# Minibinder design against a pimeloyl-ACP methyl ester carboxylesterase

Target, pimeloyl-ACP methyl ester carboxylesterase from Actinomycetota (possibly one domain of it): MIGSGLPGHPWPDEMLAQARERVHSSVPADRLARYRDGTARHVDPADVLAMARAHTLWQVAGPDRGRADLADEVWEAAVEMCRLVFHRMWTGPRATERHLDPPAARRLSEIAVPALVVNGRSDVPGIQAVSGLLAEGIAGARRLDLPRTGHLAPLERPSEVTGALTTFLKSTM

Starting binder: MKPVLVVLNGFSFNDFSDEEAKEFFRKLVEFFLKNIKDEDDRKLLKKFFEYSLENSDSFFFFF

The predicted pose of the binder on its target:
């Protein structure tokens, strides 16, 4: 999550509070701090899995949905993807963010290619707001809002996403 | 193929090296393509994703 989204557009305080309460709390604070600053000698796989499951509930099911709203195959794939991301973040080299000057949020009008923005209506509201900024800031951008869909639309709604992508690509040929 | 931008909500790859991000992108694409029934659609999207891997300035995917 940190480093995701639109550089130059800060996440709302409410979203950050929700992440702390729903996701970061799945690992004791002292261990999480050491994972994040790279001083942990070992990363416990159970901690990685716990955070991956909590993150999946929060973003992929969405703050107003739960485990039962995701098909088992979607849940399992989403948790595995989150697990790989957290494992990499805590065991891999520390990444240094590169920042544009001015940041991307202030440069959307420079995007001159055709654009399609896909947004899940069950995703975290702060993330949905970024989709809105992209769709409004990029000239001529097309927007698709998918009901009953969280963060990973291609996994949850593959037929709808395939249709939107193929239509969009054919219209740009 | 003309360059385009497609934004799908997903995970940030900003914390990964370029090669790590490409490997995760390949895995996500492979998973998605398996769920596409229509062969012509699958071929079109496969070409699109392969082009995206070769030209990172053209696409952003957030899964």
């Amino acid at each position: 999550m940190i480093g995701s989204g639109l550089p130059g557009h800060p996440w709302p305080d409410e979203m950050l509070a929700q992440a702390r309460e729903r996701v970061h709390s799945s690992v004791p604070a002292d261990r999480l701090a050491r994972y994040r600053d790279g001083t942990a000698r070992h990363v416990d796989p159970a901690d990685v899995l716990a955070m991956a499951r909590a993150h999946t509930l929060w973003q992929v099911a969405g703050p107003d949905r739960g485990r039962a709203d995701l098909a088992d195959e979607v849940w399992e794939a989403a948790v595995e993807m989150c697990r790989l991301v957290f494992h990499r973040m805590w065991t891999g080299p520390r990444a240094t963010e590169r920042h544009l000057d001015p940041p991307a949020a202030r440069r959307l009008s420079e995007i001159a290619v055709p654009a399609l923005v896909v947004n899940g209506r069950s995703d975290v509201p702060g993330i949905q707001a970024v989709s809105g900024l992209l769709a409004e800031g990029i000239a001529g951008a097309r927007r698709l809002d998918l009901p009953r869909t969280g963060h990973l639309a291609p996994l949850e709604r593959p037929s709808e996403v395939t249709g939107a992508l193929t239509t969009f690509l054919k219209s740009t040929m | 193929m003309k360059p385009v931008l497609v934004v799908l909500n997903g995970f940030s790859f900003n914390d990964f090296s370029d090669e790590e991000a490409k490997e995760f992108f390949r895995k996500l694409v492979e998973f998605f393509l398996k769920n596409i029934k229509d062969e012509d659609d699958r071929k079109l999207l496969k070409k699109f994703f392969e082009y995206s891997l070769e030209n990172s300035d053209s696409f952003f995917f957030f899964f």

All structures and effects on binding were computational predictions, not measurements.

## Trial 1: F11R, F31Y, L45A

Binder loop residue F11 lay against target M81, C82, V85 and L152. F31, in the first helix, touched target A77 and L155, and L45, in the second, met target T162, L165 and T166.

Against the reference (the best design so far, here the starting binder), these swaps likely lost on binding. No reliable pose emerged. Adding charge or removing bulk at largely nonpolar contacts could each have been costly.

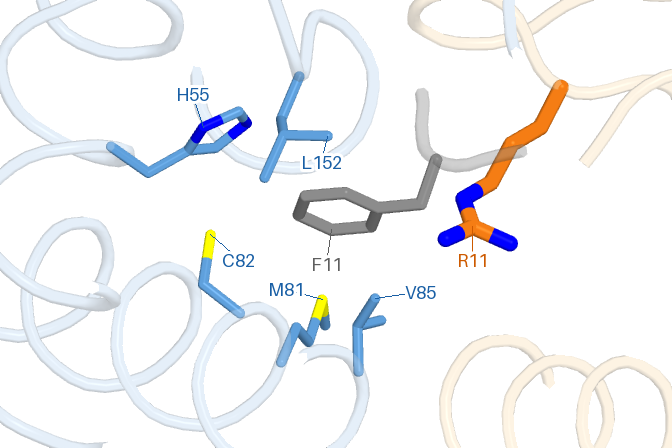
F11R overlaid on the earlier pose near target M81, C82, V85 and L152, with the old side chain gray, the new one orange and target residues blue. Dashes in these pictures mark polar contacts in a single prediction; some don't hold up in repeat predictions, and the text doesn't count them.

## Trial 2: F49I

F49, in the binder's second helix, only grazed target L165.

The binder with F49I was expected to bind less avidly than the reference. I49 made no lasting target contact. So marginal a contact hardly explained the loss, though the ring may have supported the binder's own packing.

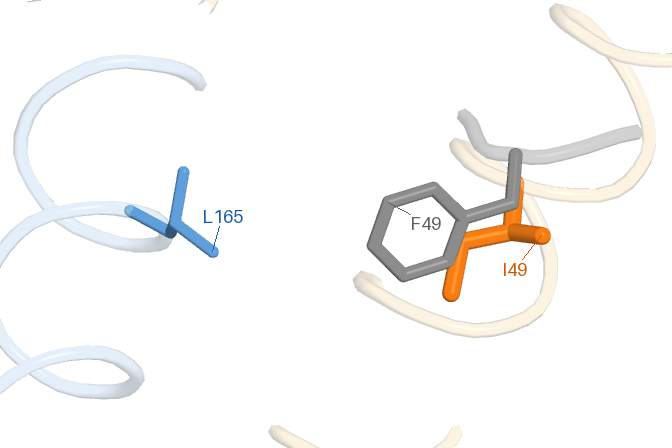
F49I near target L165.

## Trial 3: F48I

The neighboring binder residue, F48, rested on target L169.

The F48I variant's affinity was estimated to be lower than the reference's. I48 scarcely reached L169. Isoleucine is just as nonpolar but shorter, which suggested that this position needed reach as well as hydrophobicity.

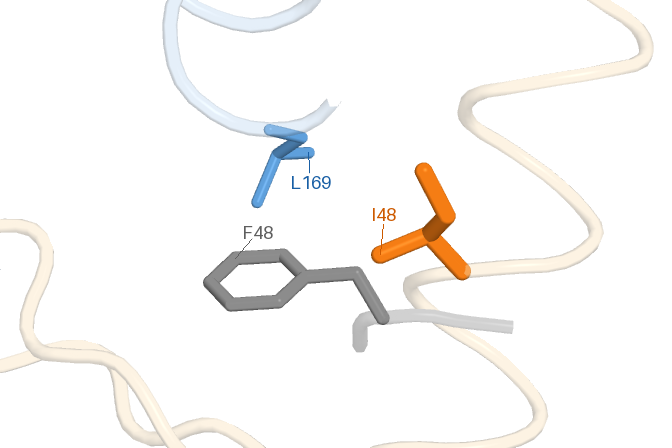
F48I near target L169.

## Trial 4: F11Q, I36L, F63Y

Binder F11 covered the target's patch around M81 and V85, and loop residue I36 touched target T162. F63, ending the second strand, had no consistent partner.

In terms of predicted binding, the combination was a step backward. Q11 left the patch and only brushed target H151, while L36 kept T162 and Y63 met target H55 and V85. Binder N9 gained hydrogen bonds to target V118 and G120, but binder G10 lost its bond to H151. Losing the ring at position 11 was a plausible cause, though not an isolated one.

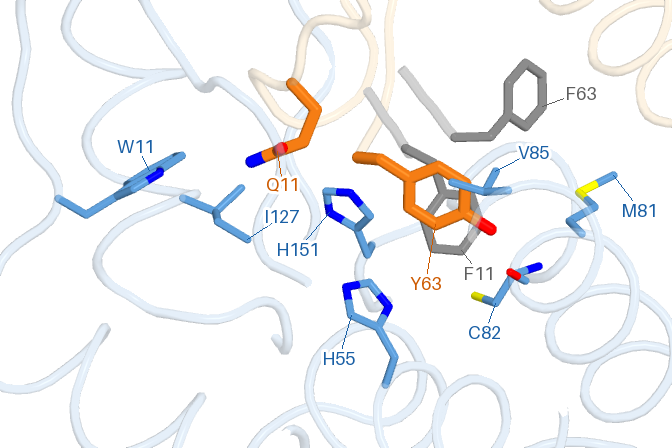
F63Y and F11Q, with the old binder overlaid on the new pose, near target H55, M81, V85 and H151.

## Trial 5: V7M, D41T, L45Y

V7, in the binder's first strand, formed backbone hydrogen bonds with target L116 and V118 and touched V117 and L134. In the second helix, D41 and L45 shared target T162 and T166, with L45 also meeting L165.

Against the reference, this set likely lost on binding by a wide margin. The complex could not be placed with confidence. Methionine favors strands less than valine does, and tyrosine may have crowded the helix contact, but their effects could not be separated.

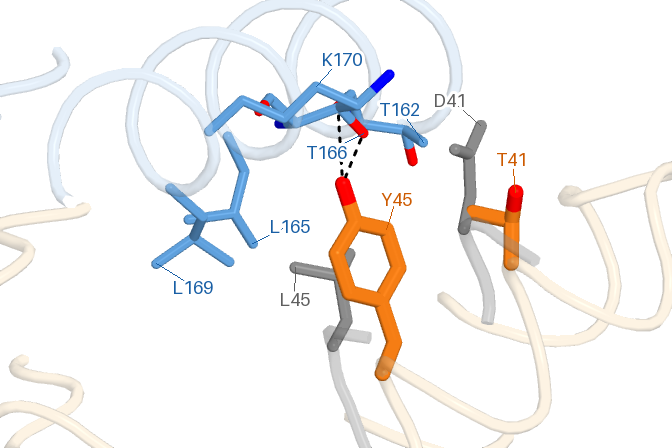
L45Y and D41T near target T162, L165 and T166.

## Trial 6: V4I, D41N, L44W

V4, just before the binder's first strand, sat against target P114, F168 and T172. Binder D41 touched target T162 and T166, and its helix neighbor L44 touched T166 and K170.

This variant was expected to bind less avidly than the reference. I4 kept only F168, N41 kept only T162, and W44 moved to target L169. Binder P3 also lost target V113. The larger side chains may have disturbed a close fit.

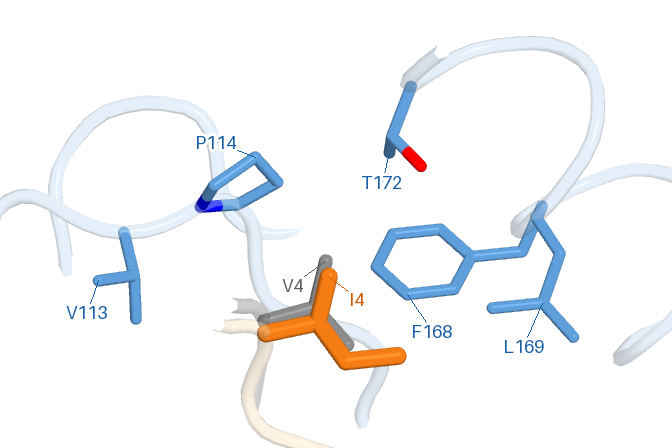
V4I near target P114, F168 and T172.

## Trial 7: N9Q

N9, at the end of the binder's first strand, lay against target H151.

The N9Q variant's affinity was estimated to be close to the reference's, and the swap was not kept. Q9 retained H151, reached target I127 and hydrogen-bonded to S131. The cost of immobilizing and dehydrating a longer polar side chain may have offset those gains.

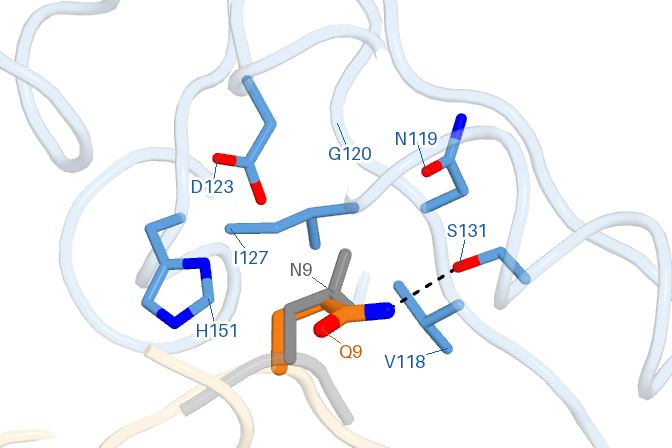
N9Q near target I127, S131 and H151.

## Trial 8: V6Y, F11L, L45H

Binder strand residue V6 touched target L165 and F168. F11 occupied the target's M81 and V85 patch, and L45 met T162, L165 and T166.

In terms of predicted binding, these swaps were a step backward, and they gave no dependable pose. Tyrosine may have been too large for position 6, leucine too small for 11, or histidine too polar for 45. Every variant that replaced L45 had left the pose uncertain, though always alongside other swaps.

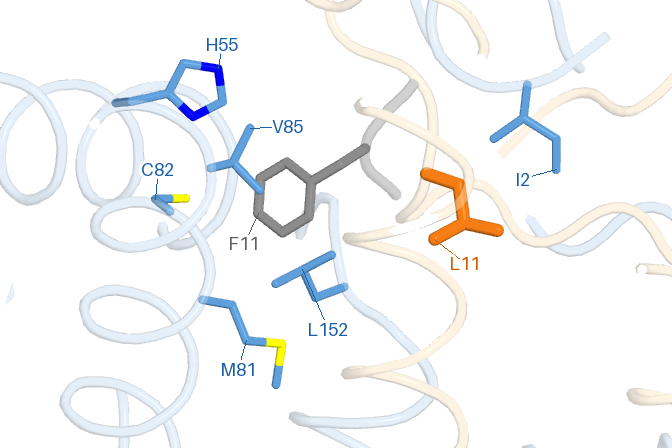
F11L near target M81, C82, V85 and L152.

## Trial 9: S12D

Binder loop residue S12 touched G3 and S4 near the target's N-terminus.

Against the reference, S12D likely won on binding, and the variant became the new reference. D12 stayed against S4, and binder F13 picked up target I2. A carboxylate is a good partner for a serine hydroxyl and may have steadied the loop, though the contacts here did not establish that.

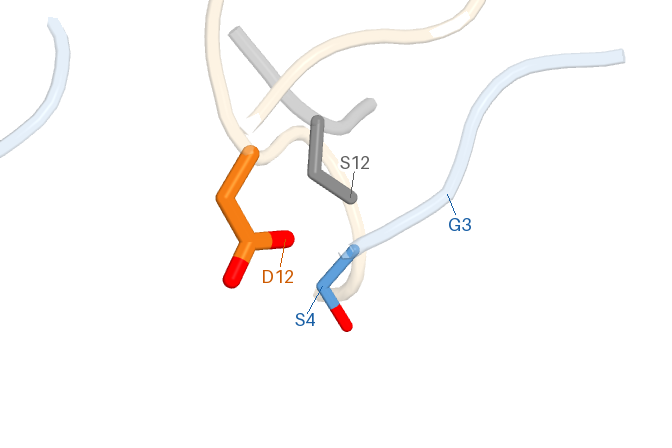
S12D near target G3 and S4.

## Trial 10: L5Y, V6M, F63R

Binder L5 paired with the backbone of target P114 and L116 and touched I111 and A115, while V6 met L165 and F168. In the new reference, binder F63 rested on target G5, W11 and V130.

The binder with these swaps was expected to bind less avidly than the reference. Y5 kept its contacts and added target I138, but M6 lost F168, and R63 only skimmed target S4, G5, I127 and H151. Poorer nonpolar packing at positions 6 and 63 may have outweighed the gain.

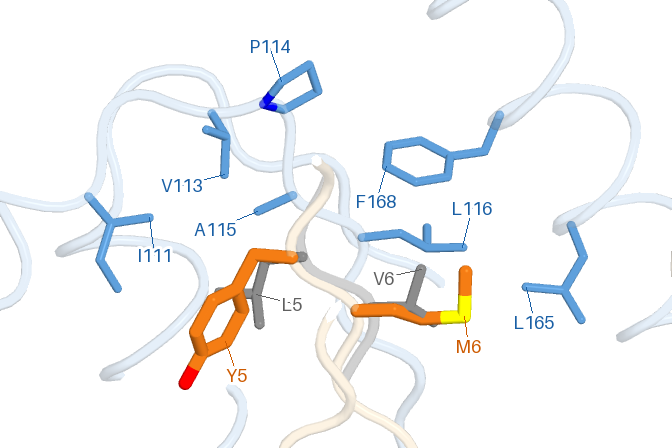
L5Y and V6M near target I111, A115, L165 and F168.

## Trial 11: F13L, F32N, F62L

Binder F13, in a loop, and F62, in the second strand, both touched target I2. F32, in the first helix, lay among target P154, P158, V161, T162 and L165.

This variant's affinity was estimated to be far lower than the reference's. Neither leucine held a target contact. N32 hydrogen-bonded to the backbone of P154 and kept T162 but gave up P158, V161 and L165. A small amide in that nonpolar hollow was the leading suspect, although no trial tested it alone.

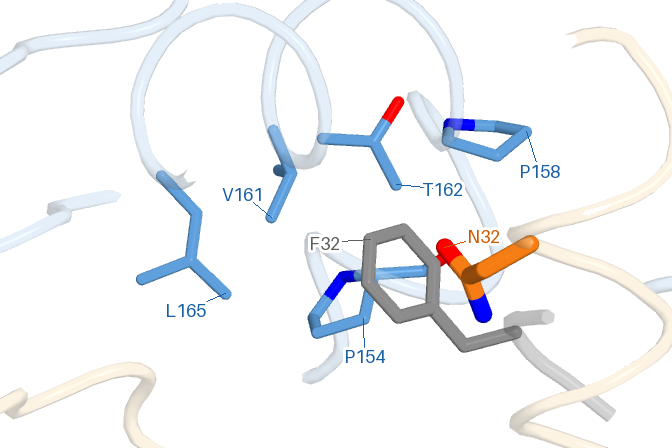
F32N near target P154, P158, V161, T162 and L165.

## Trial 12: E20D

E20, in the binder's first helix, lay along target R88 and formed a salt bridge with it.

In terms of predicted binding, E20D was neither a gain nor a loss, and it was not adopted. The shorter D20 kept the salt bridge but lost the packing, and binder D15 lost its backbone hydrogen bond to R88. Charge seemed to matter more than length here.

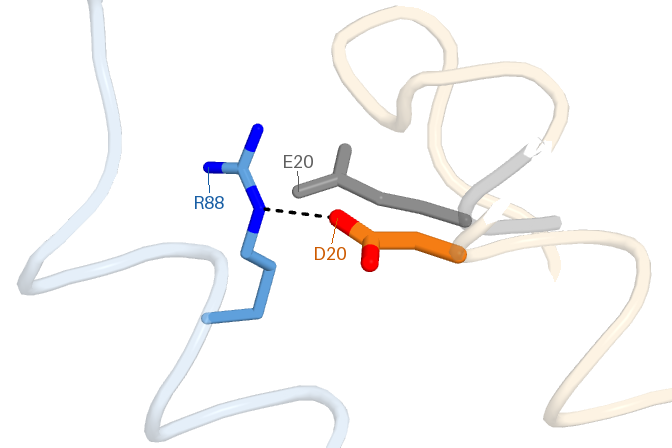
E20D near target R88.

## Trial 13: F13T

Binder loop residue F13 rested on target I2.

Against the reference, F13T likely won on binding, and it was carried forward. T13 had no regular target contact, but binder D15, F24 and F49 gained target R94, M81 and L165, respectively. The benefit appeared indirect, perhaps because a small polar residue let the loop settle. Leucine had also shed the I2 contact in trial 11, but the other swaps there obscured its effect.

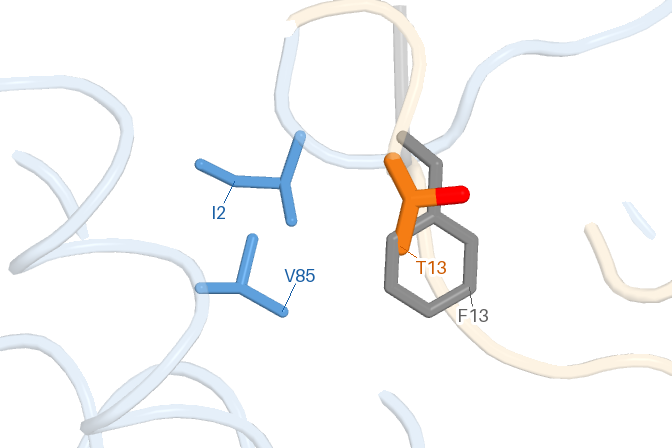
F13T near target I2 and V85.

## Trial 14: V7F, N9L, L28I

Binder V7 paired with the target strand at L116 and V118, and N9 touched target H151. L28, in the first helix, met target M81 and L155.

The binder with these swaps was expected to bind less avidly than the reference. Its pose shifted, and F7 lost the strand pairing, merely grazing target G3. L9 barely reached H151, I28 kept only M81, and binder V4 and L5 lost contacts too. Together with the V7M variant, this suggested little room at position 7, though neither swap was made alone.

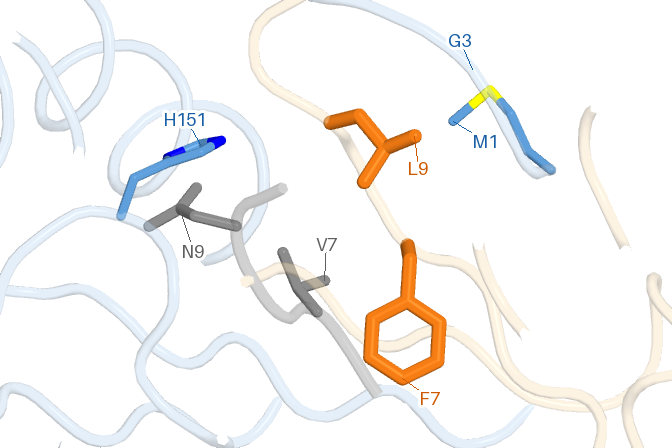
V7F and N9L, with the old binder overlaid on the new pose, near target M1, G3 and H151.

## Trial 15: N9G, L28Y, F31L

Binder N9 touched target H151. Along the first helix, L28 met target M81 and L155, and F31 lay across E73, V74, A77 and L155.

This variant's affinity was estimated to be higher than the reference's, so it became the reference with all three swaps. G9 lightly touched target H151 and L152, Y28 packed against L152 and L155, and L31 took A77 and M81. Binder F63 also gained target I127. Moving the aromatic ring one helical turn may have improved the fit, and glycine may have freed space, but no single swap could be credited.

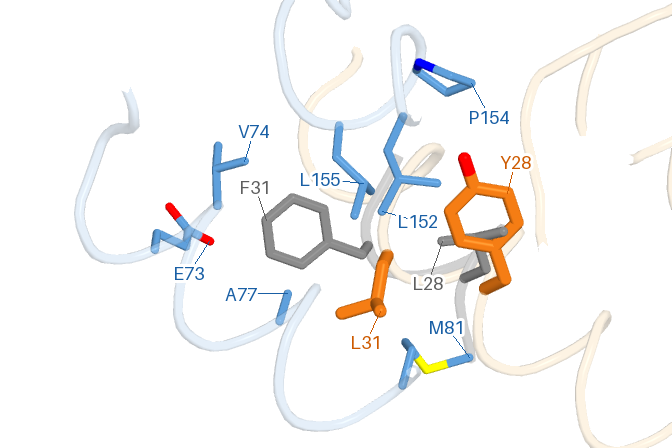
F31L and L28Y near target A77, M81, L152 and L155.

## Trial 16: D15H

Binder loop residue D15 hydrogen-bonded through its backbone to target R88 and also bonded to the backbone of target A95.

In terms of predicted binding, D15H was neither a gain nor a loss, and D15 stayed. H15 kept the R88 bond and lay against target M89, R94 and A95, but lost the A95 hydrogen bond. Binder L31 also lost A77 and M81. The gains and losses apparently balanced.

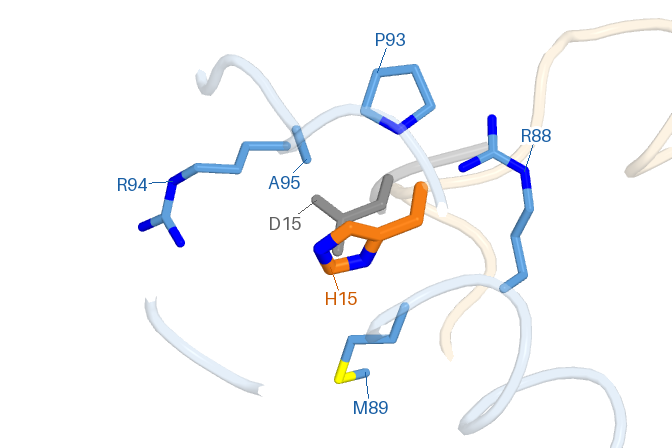
D15H near target R88, M89, R94 and A95.

## Trial 17: I36H

I36, in the loop between the binder's helices, packed against target T162.

Against the reference, I36H likely lost on binding. H36 hydrogen-bonded to T162, while binder Y28, L31 and F32 lost target L152, A77 and P158, respectively. New contacts, including a salt bridge from binder D41 to target K170, evidently did not compensate. Isoleucine may have helped hold the first helix in position.

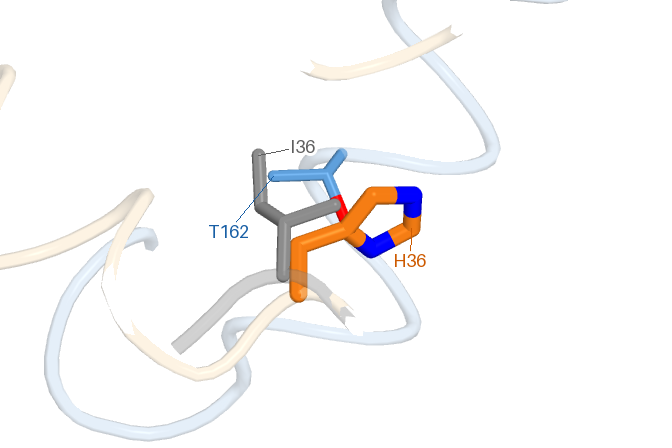
I36H near target T162.

## Trial 18: K34R

K34, late in the binder's first helix, had no persistent target contact.

The binder with K34R was expected to bind about as avidly as the reference, which was retained. R34 also stayed clear of the target, although binder D15 regained target R94. Exchanging positive residues outside the interface probably changed little.

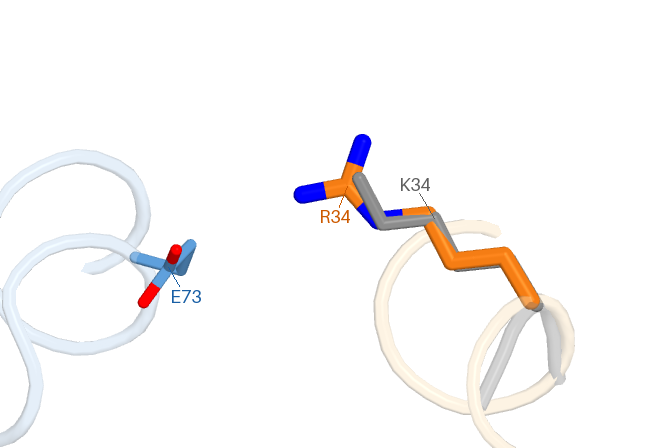
K34R near target E73.

## Trial 19: F61L

F61, in the binder's second strand, touched target G5.

The F61L variant's affinity was estimated to be close to the reference's, and the swap was not kept. L61 made no sustained contact, suggesting that the ring's contact with G5 contributed little.

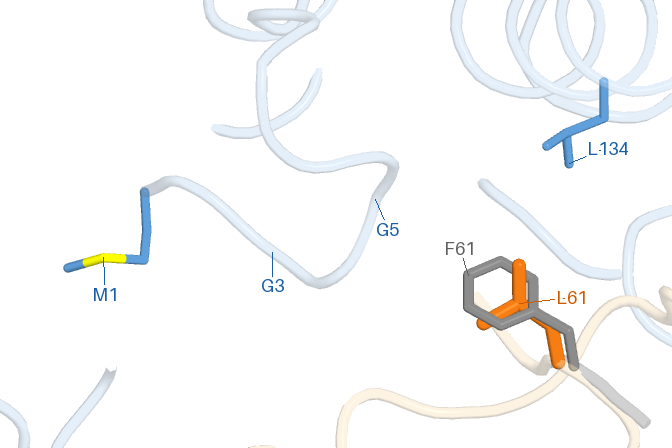
F61L near target G3 and G5.

## What the predictions favored

The best design came from trial 15 and carried N9G, S12D, F13T, L28Y and F31L. It was predicted to bind far better than the starting binder, with a confidently modelled interface.

Final binder: MKPVLVVLGGFDTNDFSDEEAKEFFRKYVELFLKNIKDEDDRKLLKKFFEYSLENSDSFFFFF

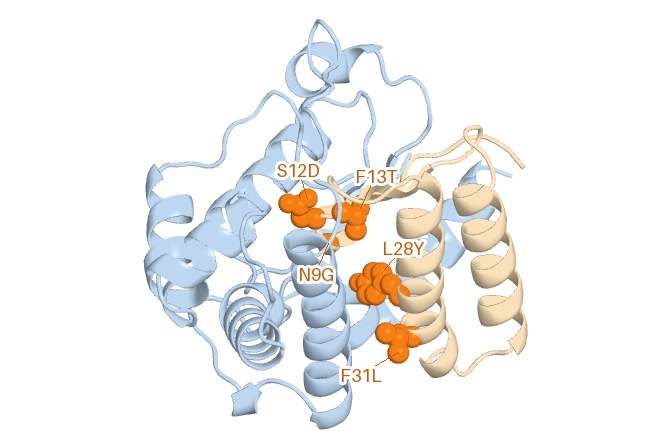
The final complex, with the target pale blue, the binder pale orange and side chains that differ from the start as orange spheres.

The predictions favored a binder strand paired with the target backbone from P114 to V118, with leucine at binder position 5 and compact valines at 4, 6 and 7. Large nonpolar side chains carried much of the rest: binder F11 by target M81 and V85, F32 between P154 and L165, L45 on L165, F48 on L169, and F63 by I127 and V130. Binder Y28 and L31, together with G9, suited the surface around target A77, M81 and L152. Much of this evidence came from combined swaps, whereas single swaps directly supported F48, F49 and I36.

Polar residues were favored at the edges: aspartate at binder position 12, hydrogen-bonded to target S4 in the final model, threonine at 13, and either acidic residue at 20 opposite target R88. Positions 15, 34 and 61 tolerated the swaps tried. The predictions argued against enlarging the strand valines, shortening F48 or F49, and trading nonpolar packing for polar groups at positions 11, 32, 36 and 45, even where a new hydrogen bond formed.